Designing a minibinder against a Leeia 2OG-Fe(II) oxygenase

Target, a 2OG-Fe(II) oxygenase from Leeia, or possibly one domain of it: MDLSQPDGLDRLVDALAGPGWAVTEGLLPPATVQQLRSSCLQVHAAGGFHLAGTGRASQFAVREGIRSDEVMWLDPATADAAQQAYLQRLESVRQAVNRALFMGLAEYECHFARYAAGAFYGRHLDAFQGQRSRVLSCVYYLNPDWQMDDGGALRLWLDSDEAGPYHDILPQAGTAVFFLAERFWHAVQPAQRERVSLTGWFRLRG

Starting binder, 74 residues: MLTPEQRRRRLEAARAFHRALQEAGLIPPGNEEVFEVLDNVDKKTVEEIREALKRLQPEQPEEAIEEQVEELRE

In silico complex, binder last:
């Protein structure tokens, strides 16, 4: 699915209305993907990342047995030019989804995520890992020249049974994955190399 | 322009999405009546359609609601 085409957002809407998930290309131009990657790596080198946690409120903690990525939350007020381009593009997605599916999405929140080689995120469901109002997930990958034996797939289960069918998506630069946060269990498999992304959620107000 | 089948499919997905949110406790009950209006737009007034859309999307700006009204009535 190519989001750079004039009907790209309509095709995305139909995929969300049908299966509830989509693997897409062309969200942003390749030069912007490269600038986002450079921004991510520069912030990491400057010490701007923190270990990610799990749980809600008083139960929030860093649990490396569950996830071992580092994150840096984007702030629209201080975002650089590449980050702003990403946030503006996701705003157009929010508007298209709201218009077509009456979803009432209020905002998109996201962070850079960095997995060192061997780092992982165990099987989970996004709707209950953070704020309760996360309803549509979008993960945007920033890793050029990714090979199958590098590992690091996003594993997306197509039903709730862990023994059930799944789809593996490689974290190749320019790929964006959208899925309904309440429906799709998923995991980040360990990779043999550094793996970086923009991971975020469209939220209801509330 | 959406075909009638595309419109019906999107409305079915929207109904299922809102039902799932209600069952999860994320939104209050009462949206089934709204979807009955939206399924029958050819038999409803503009005001009935607008009110249904506003109930479903309390934070949507009026211009966005009017665009949806126009699209549903095509």
């Amino acid at each position: 699915m190519d989001l750079s085409q004039p009907d790209g957002l309509d095709r995305l809407v139909d995929a969300l209305a049908g299966p509830g998930w989509a693997v897409t290309e062309g969200l942003l131009p390749p030069a912007t993907v490269q600038q986002l990657r450079s921004s991510c790596l520069q912030v990491h080198a400057a010490g701007g990342f923190h270990l990610a946690g799990t749980g809600r409120a008083s139960q929030f903690a860093v649990r490396e047995g569950i996830r071992s990525d580092e994150v840096m939350w984007l702030d629209p007020a201080t975002a650089d030019a590449a980050q702003q381009a990403y946030l503006q593009r996701l705003e157009s997605v929010r508007q298209a989804v709201n218009r077509a599916l009456f979803m009432g999405l209020a905002e998109y929140e996201c962070h850079f995520a960095r997995y060192a080689a061997g780092a992982f995120y165990g099987r989970h469901l996004d709707a209950f890992q953070g704020q309760r109002s996360r309803v549509l997930s979008c993960v945007y990958y920033l890793n050029p020249d990714w090979q199958m034996d590098d590992g690091g797939a996003l594993r997306l289960w197509l039903d709730s049974d862990e023994a059930g069918p799944y789809h593996d998506i490689l974290p190749q630069a320019g790929t964006a994955v959208f899925f309904l946060a309440e429906r799709f269990w998923h995991a980040v498999q360990p990779a043999q190399r550094e793996r970086v992304s923009l991971t975020g959620w469209f939220r209801l107000r509330g | 322009m959406l075909t009638p089948e595309q419109r019906r499919r999107r409305l079915e997905a929207a109904r299922a999405f809102h039902r799932a949110l209600q069952e999860a406790g994320l939104i209050p009950p009462g949206n089934e009546e709204v979807f009955e209006v939206l399924d029958n737009v050819d038999k409803k007034t503009v005001e009935e359609i607008r009110e249904a859309l506003k109930r479903l999307q309390p934070e949507q700006p009026e211009e966005a609601i009017e665009e949806q009204v126009e699209e549903l009535r095509e």

The site combines a nonpolar patch on the target (V13, A17, L101, F102, M103 and V135) with charged residues (D10, D14, R99, R132 and R205). The binder lays helix 1 along the patch, while helices 3 and 4 meet target F102 and R99. All structures and outcomes here come from a predictive model, not from measurement. Substitutions are always in the binder, and each candidate is built from and compared with the current lead, initially the starting binder.

Candidate 1. What does L53->M do in helix 3? Result: By the model, the candidate is less likely to bind, so the starting binder stays. Both leucine and methionine rest against target F102. The contacts do not explain the drop, though a more flexible chain may fit the ring less snugly.

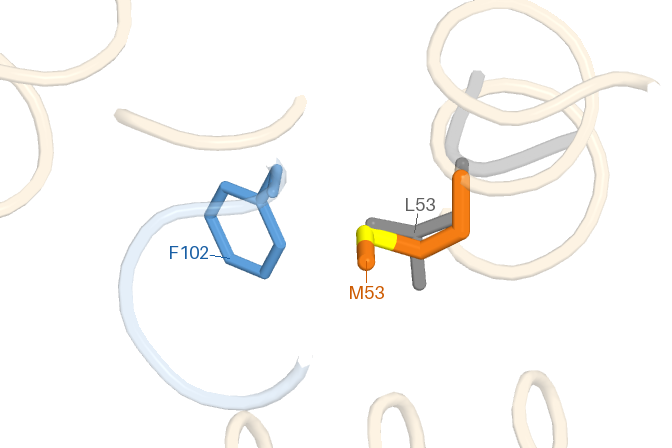
L53->M beside target F102, with the old side chain gray, the new one orange and target residues blue. Dashes in these pictures mark polar contacts in a single prediction; some don't hold up in repeat predictions, and the text doesn't count them.

Candidate 2. How does R10->I / L26->M, in helix 1 and the following loop, compare? Result: Predicted binding becomes far less likely, and the pair is dropped. Binder R10 forms salt bridges with target D10 and D14 and lies against target V13 and L101, while binder L26 touches target R132. The model cannot place the variant reliably. Isoleucine cannot make salt bridges, which is a plausible cause, but either substitution could contribute.

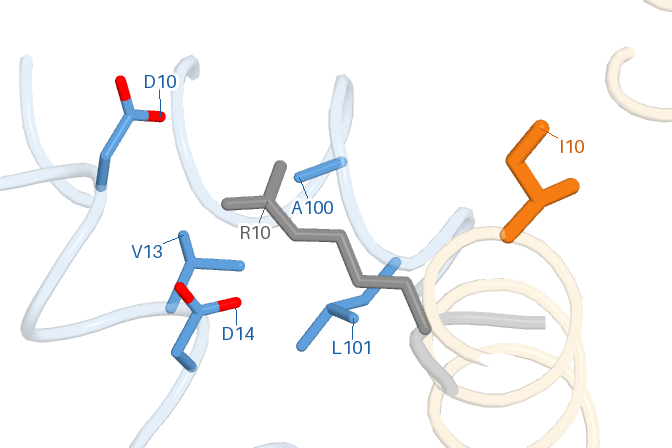
R10->I laid onto the earlier design's pose, near target D10, V13, D14 and L101.

Candidate 3. What happens with R10->A alone? Result: The model finds this candidate less likely to bind, and R10 stays. Alanine only grazes target A100, giving up both salt bridges and the packing on target V13 and L101. Binder A14 gains contact with target F102, apparently too little to replace arginine's charge and reach.

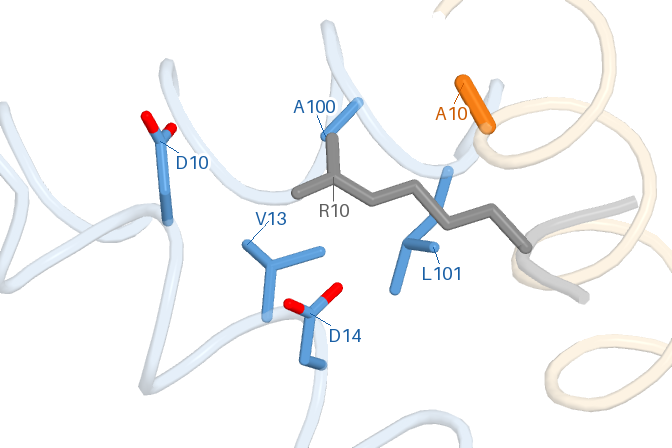
R10->A with target D10, V13, D14, A100 and L101.

Candidate 4. How does R10->L / L21->W fare in helix 1? Result: It is much less likely to bind, by the model, and is set aside. No dependable complex emerges. Leucine removes the charge facing the two target aspartates, while tryptophan adds bulk where binder L21 meets target V135. Their effects cannot be separated.

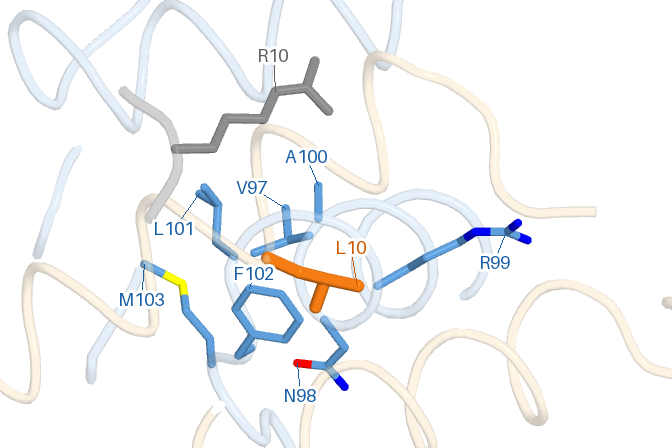
R10->L laid onto the earlier design's pose, near target A100, L101 and F102.

Candidate 5. What follows from L53->Y / E59->D, in helix 3 and the next loop? Result: The model rates binding more likely, and this becomes the current lead. Binder Y53 keeps the contact with target F102, now ring against ring. The shorter D59 retains the salt bridge to target R205 but loses glutamate's packing there. Binder L38 also reaches target F102, while binder Q68 loses that contact and its hydrogen bond to the backbone of target N98. A better fit around F102 may explain the gain, although neither substitution is tested alone.

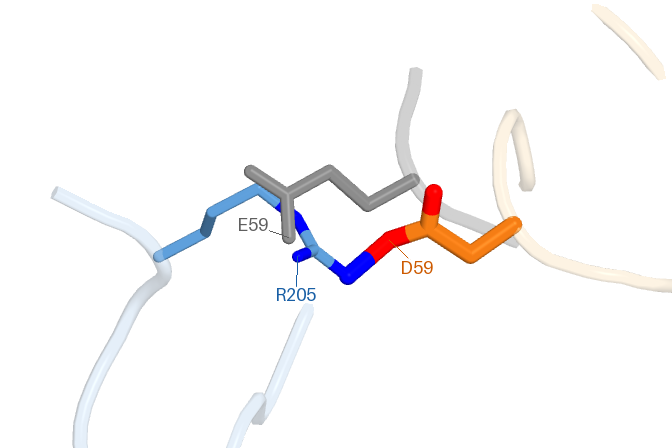
E59->D beside target R205.

Candidate 6. What is the effect of Q68->V in helix 4? Result: Binding is predicted to be less likely, so Q68 remains. Glutamine lies along target R99 and hydrogen-bonds to its backbone, whereas the short, nonpolar valine makes no lasting contact. New contacts from binder L26 to target S133 and binder Q57 to the backbone of target N98 do not appear to compensate.

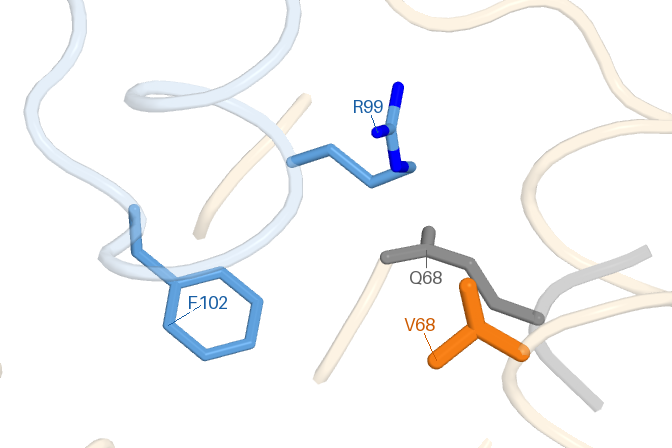
Q68->V with target R99 and F102.

Candidate 7. How does L38->W / A64->L, in helices 2 and 4, perform? Result: The modelled chance of binding falls sharply, and neither is kept. Binder W38 still meets target F102, and L64 rests on target N98 and R99, where alanine only brushed R99. Binder A14 also gains target F102, and binder Q60 gains target N98 and G104. The added contacts do not account for the loss, but they show that touching more of the target need not help.

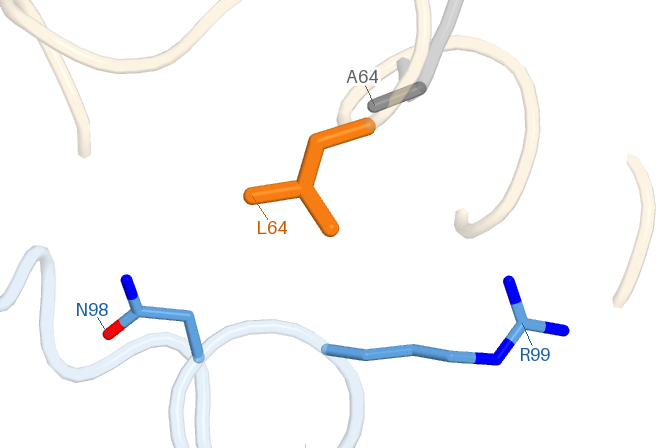
A64->L near target N98 and R99, with the old binder laid onto the new pose.

Candidate 8. What comes of A14->F / L56->W, in helices 1 and 3? Result: By the model, this pair is far less likely to bind, leaving the current lead in place. Binder A14 sits against target L101 and binder L56 against target F102. With large rings at both positions, the model finds no convincing arrangement. Crowding at either could be responsible.

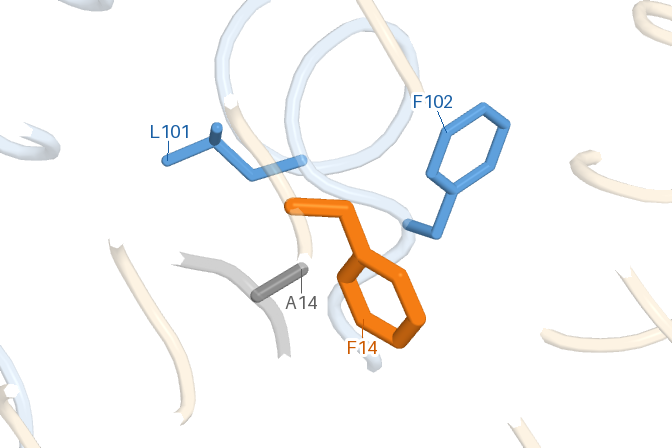
A14->F with target L101 and F102.

Candidate 9. What about A13->G / E71->D, in helices 1 and 4? Result: The predicted likelihood of binding is about the same, and the pair is not adopted. Glycine gives up most of alanine's contact with target A17, while aspartate preserves the salt bridge to target R99. This suggests that either acid can serve at binder position 71.

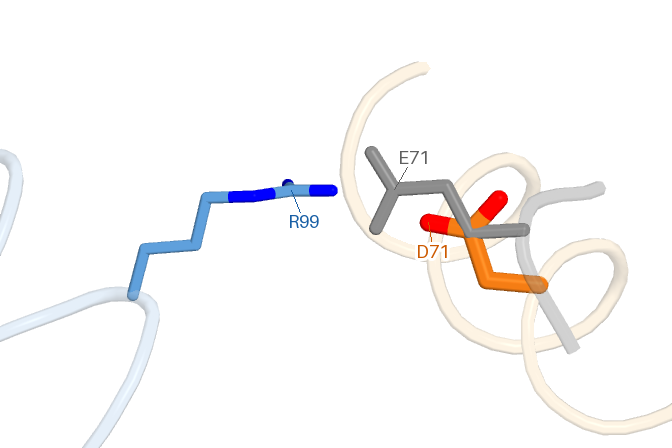
E71->D beside target R99.

Candidate 10. Where does R10->Y / L26->T leave the design? Result: It is less likely to bind, by the model, and is discarded. Tyrosine covers target V13, A17, A100 and L101 and hydrogen-bonds to target D14, but cannot reproduce arginine's salt bridges, though binder R9 picks up one with D14. Binder L26, which lies on target F128 and G130 in the current lead, becomes a threonine that only skims target S133 and L204. Either loss may matter.

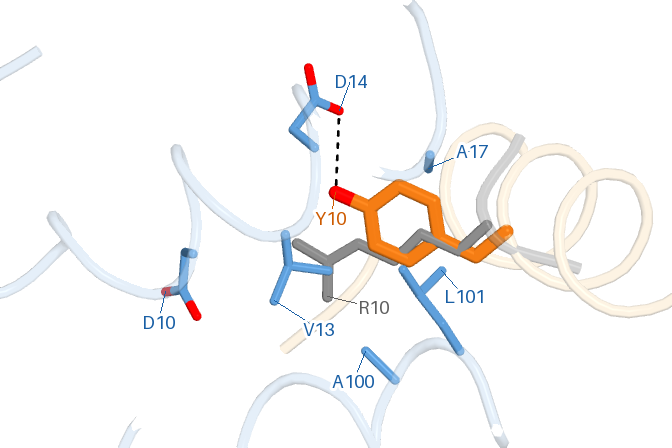
R10->Y with target D10, V13, D14, A17, A100 and L101.

Candidate 11. What does Q68->F do in helix 4? Result: The model judges binding less likely, so glutamine is retained. The ring meets target F102, but the packing and backbone hydrogen bond at target R99 disappear. As with valine, losing touch with R99 appears costly.

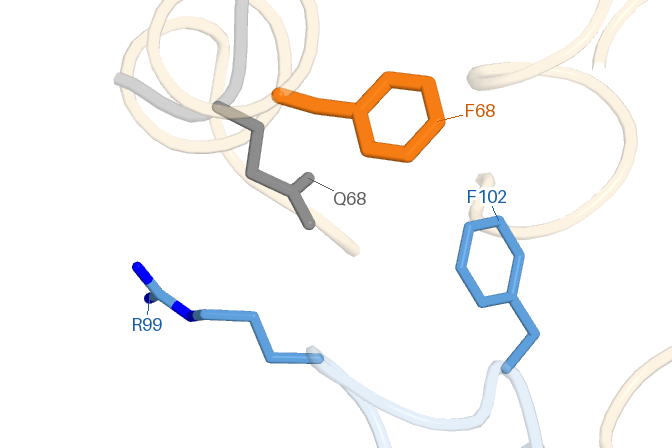
Q68->F with target R99 and F102.

Candidate 12. How does E67->D in helix 4 compare? Result: Predicted binding is essentially unchanged, and E67 stays. Although this glutamate forms a salt bridge with target R99 in the starting design, it hardly reaches R99 in the current lead. Neither does aspartate, so there seems little to lose.

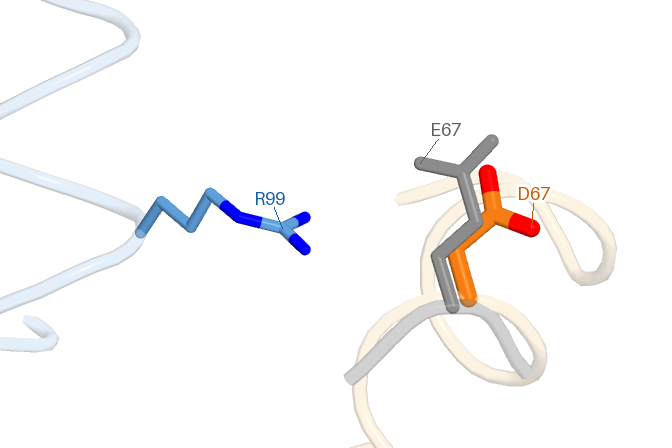
E67->D near target R99.

Candidate 13. What happens with Q57->L / Q68->L, in the loop after helix 3 and in helix 4? Result: The candidate is about as likely to bind, by the model, and is not carried forward. Binder L57 keeps glutamine's contact with target F102 and adds target R99, while binder F35 also reaches F102. Binder L68 loses the hydrogen bond but, unlike valine or phenylalanine, stays against R99. Retained and added packing may offset the missing bond.

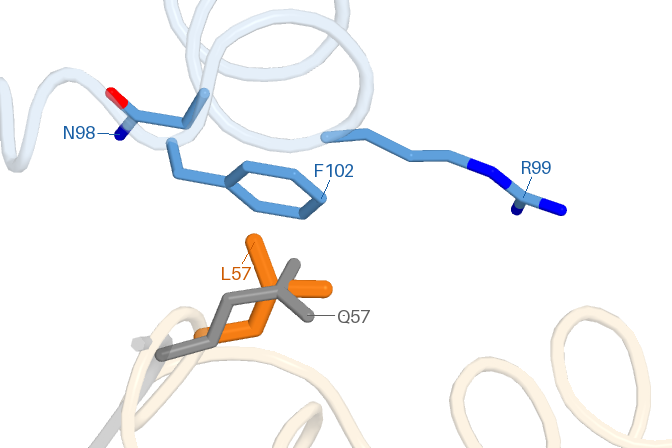
Q57->L with target N98, R99 and F102.

Candidate 14. What is the effect of L21->F in helix 1? Result: Binding becomes more likely in the model, making this the current lead. Leucine touches target F128 and L204, whereas phenylalanine spans target M103, V135 and L204. Binder F17 trades target V135 for L180, and the backbone of binder A24 gains a hydrogen bond to target R132. The broad ring probably fills this nonpolar patch better.

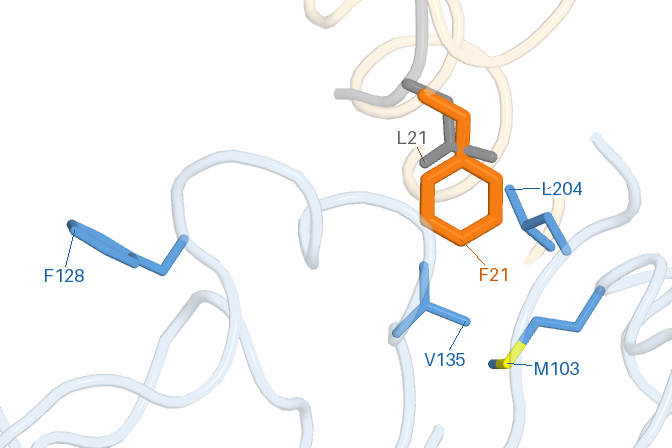
L21->F with target M103, F128, V135 and L204.

Candidate 15. How does A13->W fare in helix 1? Result: The model makes it far less likely to bind, so A13 remains. Alanine touches only target A17, while tryptophan also reaches target L16, L101, M103 and L180 and hydrogen-bonds to the A17 backbone. However, the binder shifts, and its R10 loses hold of target D10 and V13. The bulky ring seems to pry helix 1 out of position.

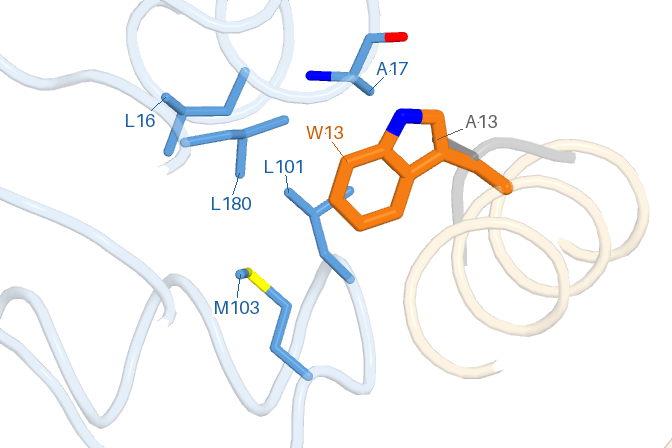
A13->W with target L16, A17, L101, M103 and L180.

Candidate 16. What follows from A14->Y in helix 1? Result: The predicted chance of binding drops steeply, and alanine is kept. Tyrosine adds target F102 to the existing contact with target L101. But binder R10 and H18 lose their hydrogen bonds to the backbones of target D10 and F102, respectively, and binder F17 slips from target L180 to V135. There appears to be too little room for a ring, consistent with candidate 8.

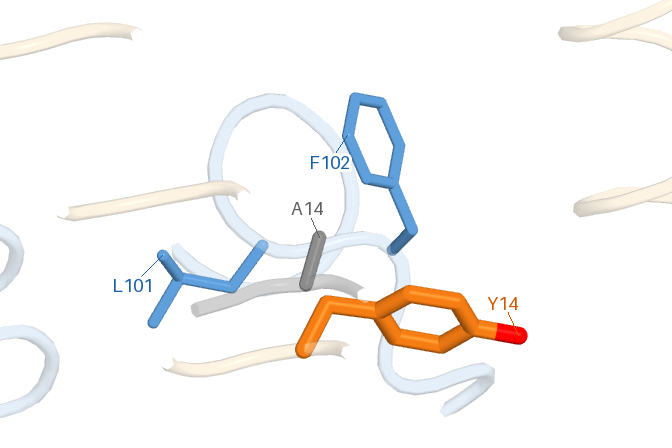
A14->Y with target L101 and F102.

Candidate 17. What does D59->Q do in the loop after helix 3? Result: This candidate is less likely to bind, by the model, and D59 stays. Neutral glutamine loses the salt bridge and scarcely touches target R205. Glutamate and aspartate both make that bridge, so negative charge is probably what counts.

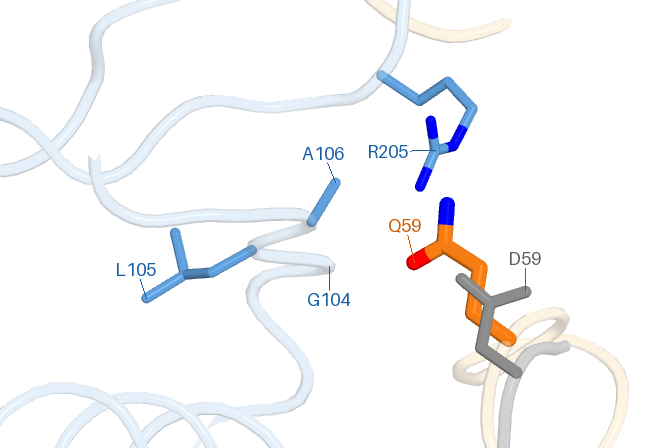
D59->Q with target G104, L105, A106 and R205.

The best design is candidate 14, carrying L21->F / L53->Y / E59->D. Its interface is predicted with confidence, and the model finds it far more likely to bind than the starting binder.

Final binder: MLTPEQRRRRLEAARAFHRAFQEAGLIPPGNEEVFEVLDNVDKKTVEEIREAYKRLQPDQPEEAIEEQVEELRE

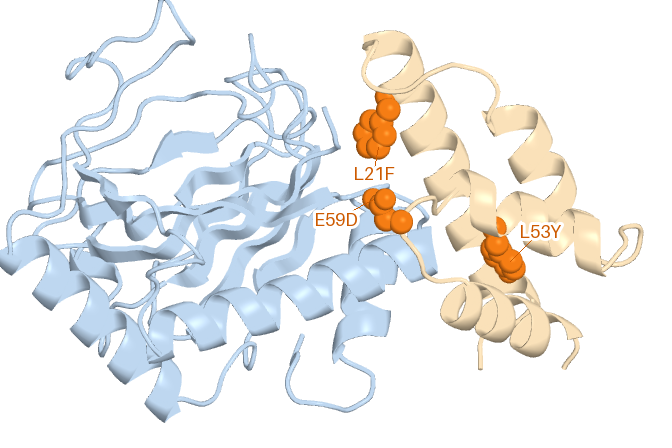
The whole final complex, with the target pale blue, the binder pale orange and side chains that differ from the start as orange spheres.

For this target, the predictions favor a nonpolar center flanked by matched charges. In binder helix 1, that means R10 against target D10 and D14, small residues at positions 13 and 14, H18 bonded to the target F102 backbone, and phenylalanines at 17 and 21 covering the patch around target M103. Binder L38, Y53, L56 and Q57 surround target F102. Acids at binder positions 59 and 71 pair with target R205 and R99, and position 68 does best with a side chain that stays against R99, such as glutamine. The predictions argue against removing the charge at binder position 10 or 59, placing large rings at 13 or 14, and adding contacts at the expense of those already in place.